The target was RNA polymerase subunit sigma-24 from Microbacteriaceae.

Target sequence: MTRRKIDEAEQLTEALRVASPDLLKYLQRRLPLEDAADALADVMLTAWRRVSALPRTAEESRMWLFGIARNVLSNSTRTESRRADLSGRLRGVLATAPTEGRPADEGVDVRDAIDRLAPEQAELVHLIHWDGFSITEAGHLLGVPASTARTRYQRAREDLRSTLATSPARDDDAKPLRAVR

Starting minibinder sequence: MDREFRIEFFKKIGEIFKIIAELDPDIAKLLAKIGIEKIKKLGLEEPNKEVMEALEEIVKKHS

All structures and changes in binding described here were computed, not measured.

The first design made the replacement L31->A in the binder's second helix, where leucine had rested against target A37, L40 and A41. The predicted effect on binding was unfavorable, and the starting sequence remained the working design. No reliable pose emerged; alanine was probably too short to fill the space over those nonpolar residues.

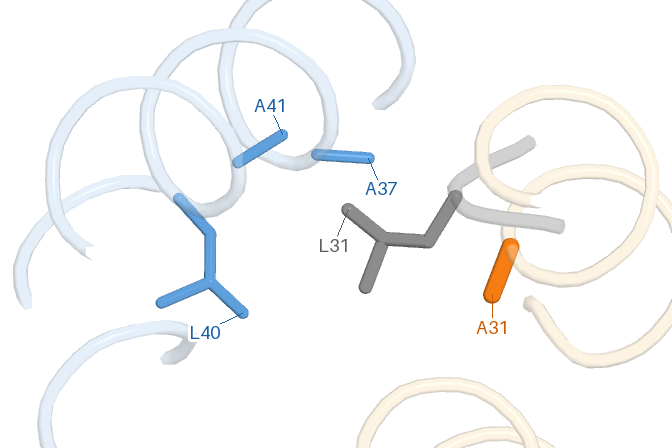
Binder L31->A, with the old side chain in gray, the new one in orange, and target A37, L40 and A41 in blue. Only one of the repeated predictions is pictured each time, with dashes for its possible hydrogen bonds; only those that persist from model to model count as bonds in the text.

The next design combined K12->D and I19->E in the first helix. The lysine had touched target T13 and W48, and the isoleucine target R17. Predicted affinity fell, and the pair was dropped. The binder could not be placed with confidence. Carboxylates may have been poor substitutes for hydrocarbon packing, although the two effects could not be separated.

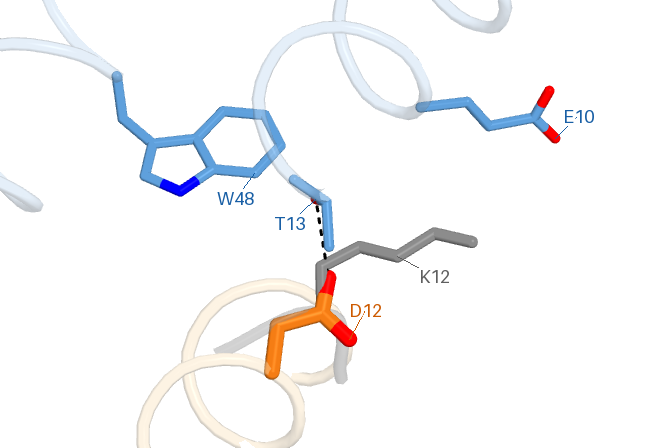
Binder K12->D with target E10, T13 and W48.

The replacements F5->D, I13->Y and D24->L came together. In the first helix, F5 had contacted target M1, W48 and V51, and I13 target M44; in the following loop, D24 had hydrogen-bonded to target Q28. Computed affinity improved, and this became the working design. In a shifted pose, Y13 lay against target M44 and L45 and hydrogen-bonded to the backbone of target A41. Binder L24 met target S20, P21 and L24, while D5 had no lasting partner. The backbone of binder F9 also gained a hydrogen bond to target W48. These gains may have outweighed the lost phenylalanine packing, but no single replacement could be credited.

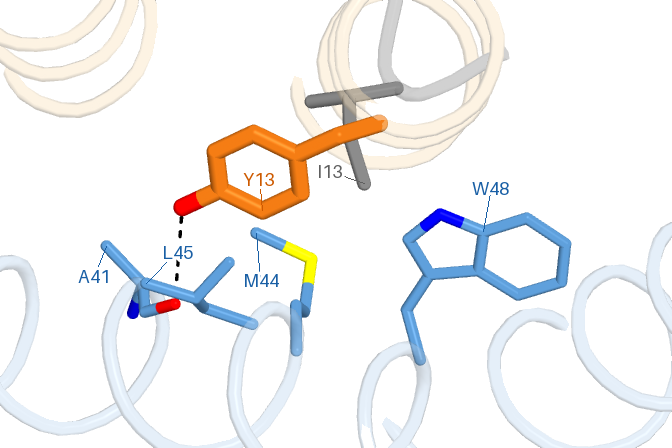
Binder I13->Y with target A41, M44, L45 and W48, the old binder laid onto the new pose.

F9->Y added a hydroxyl to a first-helix ring that had packed against target L45, W48 and R49. The modelled interface was far less stable, so phenylalanine stayed. No dependable pose was obtained. The site plausibly lacked either room or a polar partner for the hydroxyl.

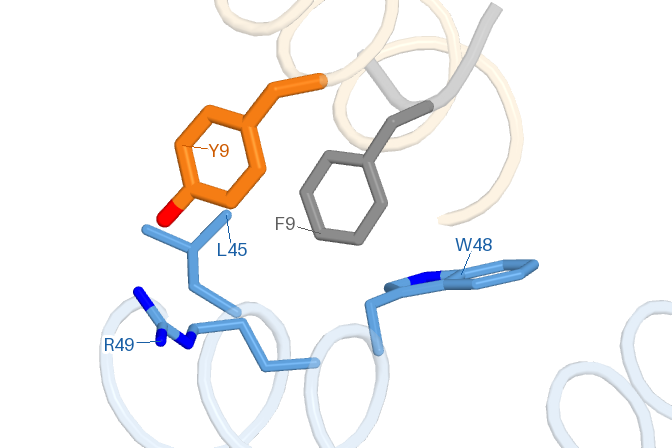
Binder F9->Y with target L45, W48 and R49.

Another design joined F9->Y to E8->G in the first helix and I34->R in the second. F9 had the contacts just described, E8 had touched target M1, and I34 target A37 and D38. The computed effect on binding was unfavorable, and none was kept. Glycine may have loosened the helix, but without a trustworthy pose it was unclear why the loss was smaller than with F9->Y alone.

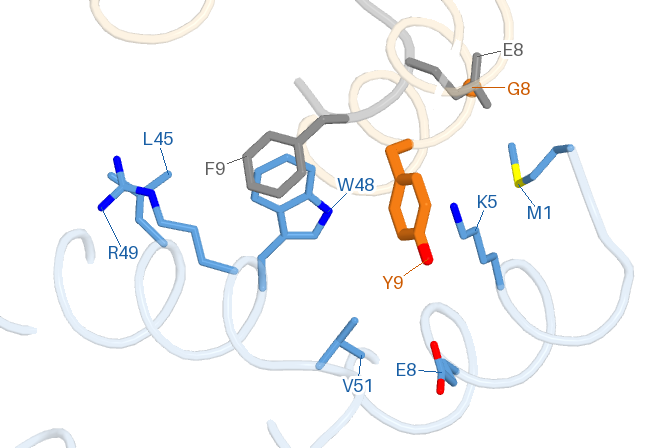
Binder F9->Y and E8->G with target M1, K5, E8, L45, W48, R49 and V51.

K12->E reversed the charge of a residue that now lay against target M1 and W48. Relative to the working design, predicted affinity was greatly lowered, and the replacement was discarded. The binder's placement was uncertain. Together with the earlier aspartate design, this suggested that an acid was poorly suited to the site beside the target's tryptophan.

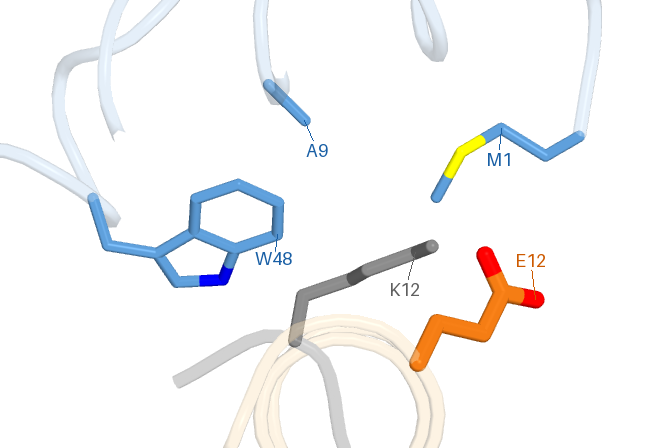
Binder K12->E with target M1, A9 and W48.

I20->S altered a first-helix residue seated against target L16, S20 and M44. Computed affinity worsened sharply, and isoleucine was retained. The new contacts could not be assigned, but a small polar side chain presumably left the target's leucine and methionine poorly covered.

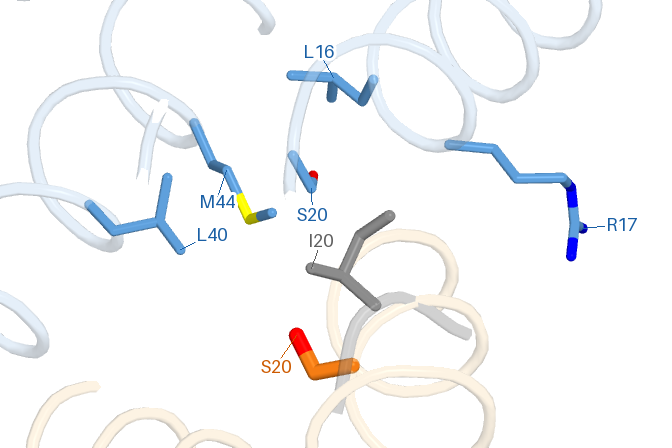
Binder I20->S with target L16, R17, S20, L40 and M44.

In the second helix, I27->M replaced a side chain lying among target L24, L33 and A37. The interface was predicted to be much less stable, and the working design stood. No convincing pose was found. Since both residues are nonpolar, the site probably favored isoleucine's compact, branched shape over a longer, flexible chain.

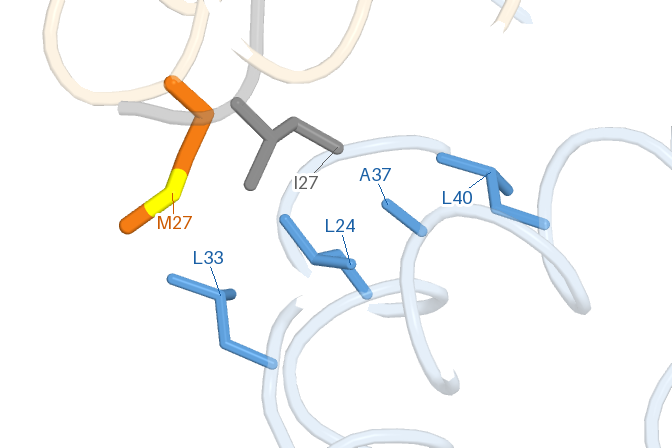
Binder I27->M with target L24, L33, A37 and L40.

L23->Y, L24->T and L30->R spanned the turn from the first helix into the second. Binder L23 had touched target R17 and P21; binder L24, target S20, P21 and L24; and binder L30, target L33, E34 and A37. The predicted effect on binding was strongly unfavorable, so the leucines stayed. The complex could not be modelled reliably. Lost nonpolar packing was a likely cause, though each replacement's share was unknown.

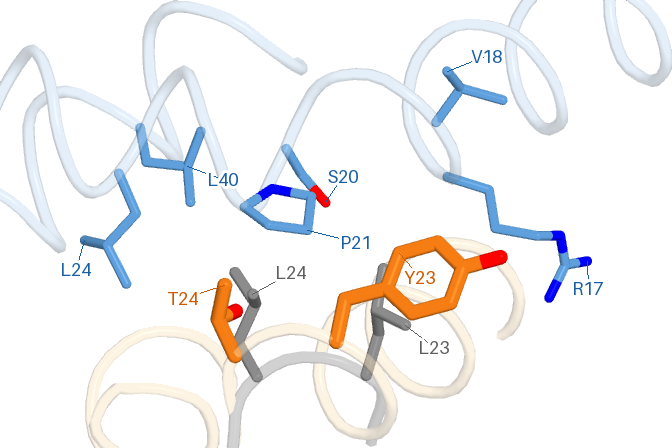
Binder L24->T and L23->Y with target R17, V18, S20, P21, L24 and L40, the variant laid onto the earlier pose.

K12->F put an aromatic ring in place of the lysine beside target M1 and W48. Predicted affinity rose, and F12 entered the working design. The ring contacted target L12, L16 and W48, and binder I16 regained target L16, although the hydrogen bonds from binder F9 and Y13 were lost. Fuller coverage of this hydrophobic patch apparently more than compensated.

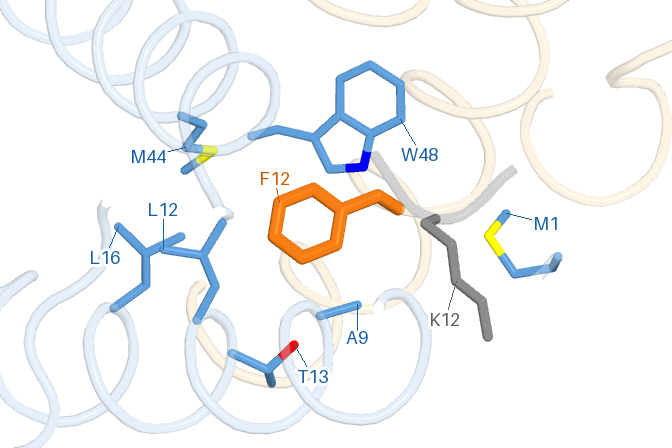
Binder K12->F with target M1, A9, L12, T13, L16, M44 and W48.

I34->R was then made alone, replacing the isoleucine against target A37 and D38. Computed affinity worsened greatly, and I34 was kept. The arginine touched target D38 and A41 and formed a salt bridge with that aspartate, while both it and binder L31 were out of contact with target A37. The ion pair probably could not repay the lost packing and the cost of stripping water from two charges.

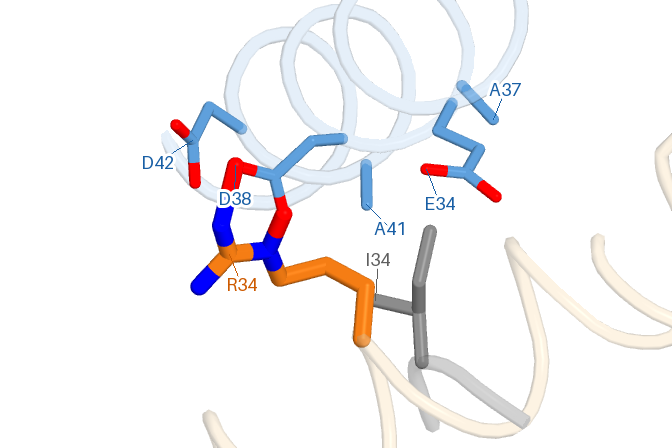
Binder I34->R with target E34, A37, D38, A41 and D42.

F17->V shortened a first-helix residue that by then had no persistent contact with the target. The modelled interface was more stable, and V17 was carried forward. Valine had no steady target partner either. Elsewhere, binder D5 gained a hydrogen bond to target W48, binder F12 reached target M44, and binder I20 exchanged target M44 for L24. The helices may have settled differently, but direct contacts did not explain the gain.

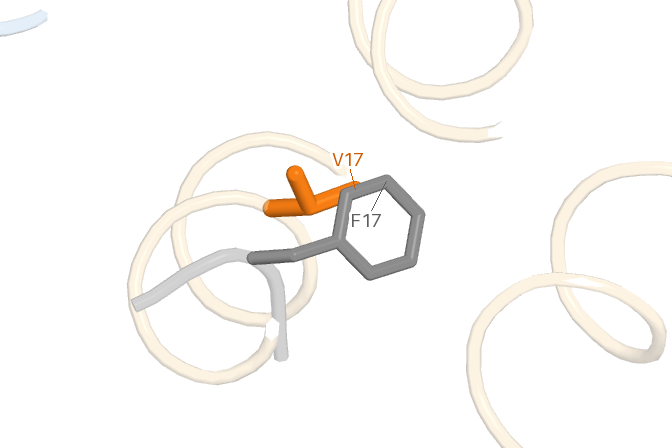
Binder F17->V, with no target residue near enough to draw.

F12->M replaced the ring now resting on target L12, T13, L16, M44 and W48. The predicted effect on binding was about neutral, and F12 stayed. Methionine touched the same residues, suggesting that this site needed nonpolar bulk more than aromaticity.

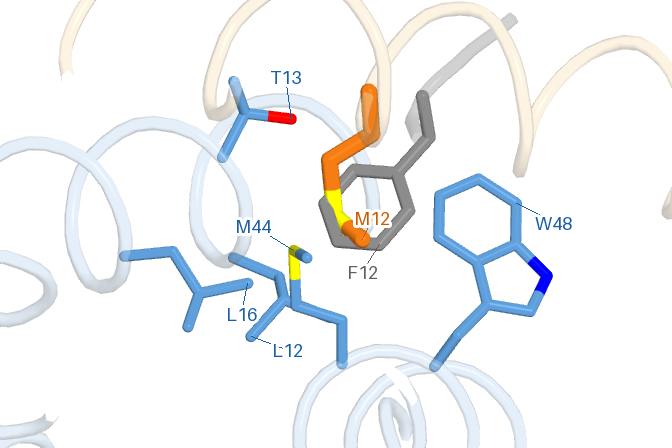
Binder F12->M with target L12, T13, L16, M44 and W48.

E37->A removed a charge from the binder's second helix, at a position with no regular target contact. Predicted affinity was essentially neither raised nor lowered, and the working design was unchanged. Alanine likewise stayed off the interface, which probably explained the tolerance.

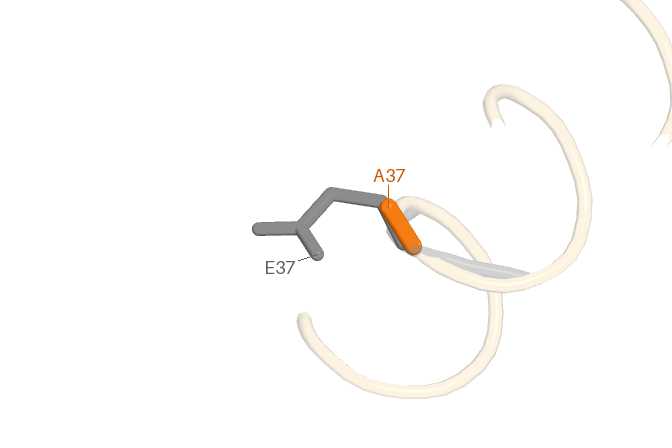
Binder E37->A, with no target residue near enough to draw.

I19->H changed the first-helix residue lying along target R17. Computed affinity was roughly maintained, and I19 remained. Histidine preserved that packing and added a hydrogen bond to the arginine's backbone. The bond may only have made up for those that histidine would otherwise form with water.

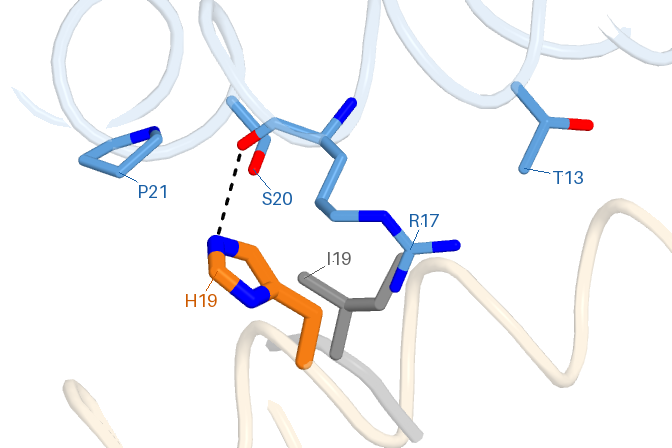
Binder I19->H with target T13, R17, S20 and P21.

D5->I was paired with L24->D. Binder D5 had hydrogen-bonded to target W48, and the loop leucine had touched target L24. The interface was predicted to be more stable, and both replacements were kept. I5 packed against target W48, whereas D24 only grazed target L24 and Q28. Binder I20 gained target L40, and binder L23 gained target S20 and L24. Nonpolar cover for the tryptophan plausibly helped, but neither replacement was tested alone.

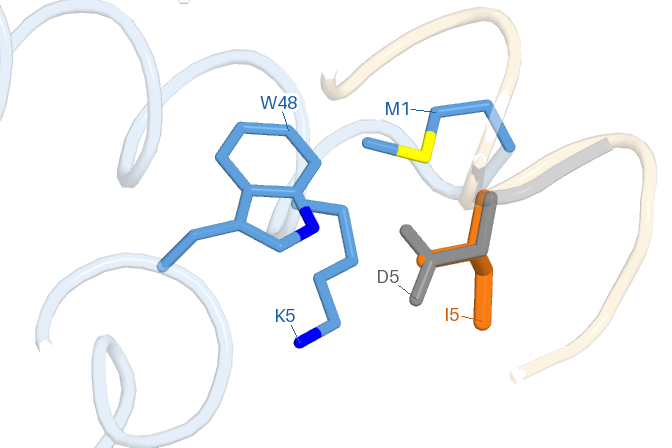
Binder D5->I with target M1, K5 and W48.

This last design was the best overall: MDREIRIEFFKFYGEIVKIIAELDPDIAKLLAKIGIEKIKKLGLEEPNKEVMEALEEIVKKHS

It differed from the start by F5->I, K12->F, I13->Y and F17->V, position 24 having returned to aspartate. Its predicted binding was far better than that of the start, and its interface was modelled with confidence.

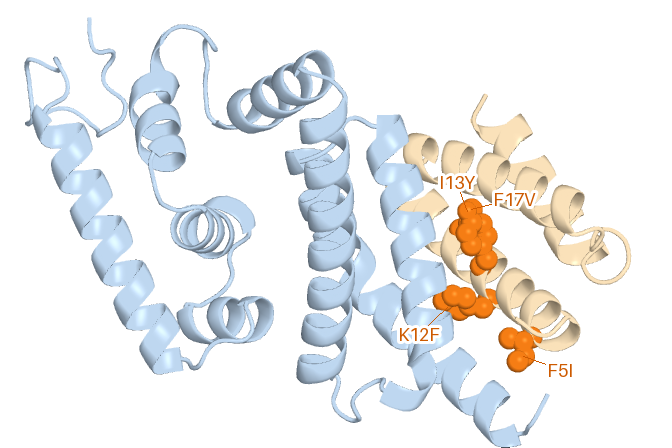
The final complex, with the target in pale blue, the binder in pale orange, and side chains that differ from the start as orange spheres.

Overall, the predictions favored a largely nonpolar face spread across two binder helices. On the first, I5, F9 and a large hydrophobic residue at position 12, either phenylalanine or methionine, gathered around target W48. Binder Y13 and I16 covered target M44, while I20 and L23 extended the face to target L24. On the second, the branched aliphatic residues I27, L30, L31 and I34 surrounded target A37. Away from direct contact, valine was preferred to phenylalanine at binder position 17 and alanine was tolerated at 37; against target R17, position 19 accepted histidine.

The predictions argued against an acid at binder position 12, tyrosine at 9, small side chains at 20 or 31, methionine at 27 and arginine at 34. Well-fitted nonpolar packing was generally a better guide to predicted affinity than an added hydrogen bond or salt bridge.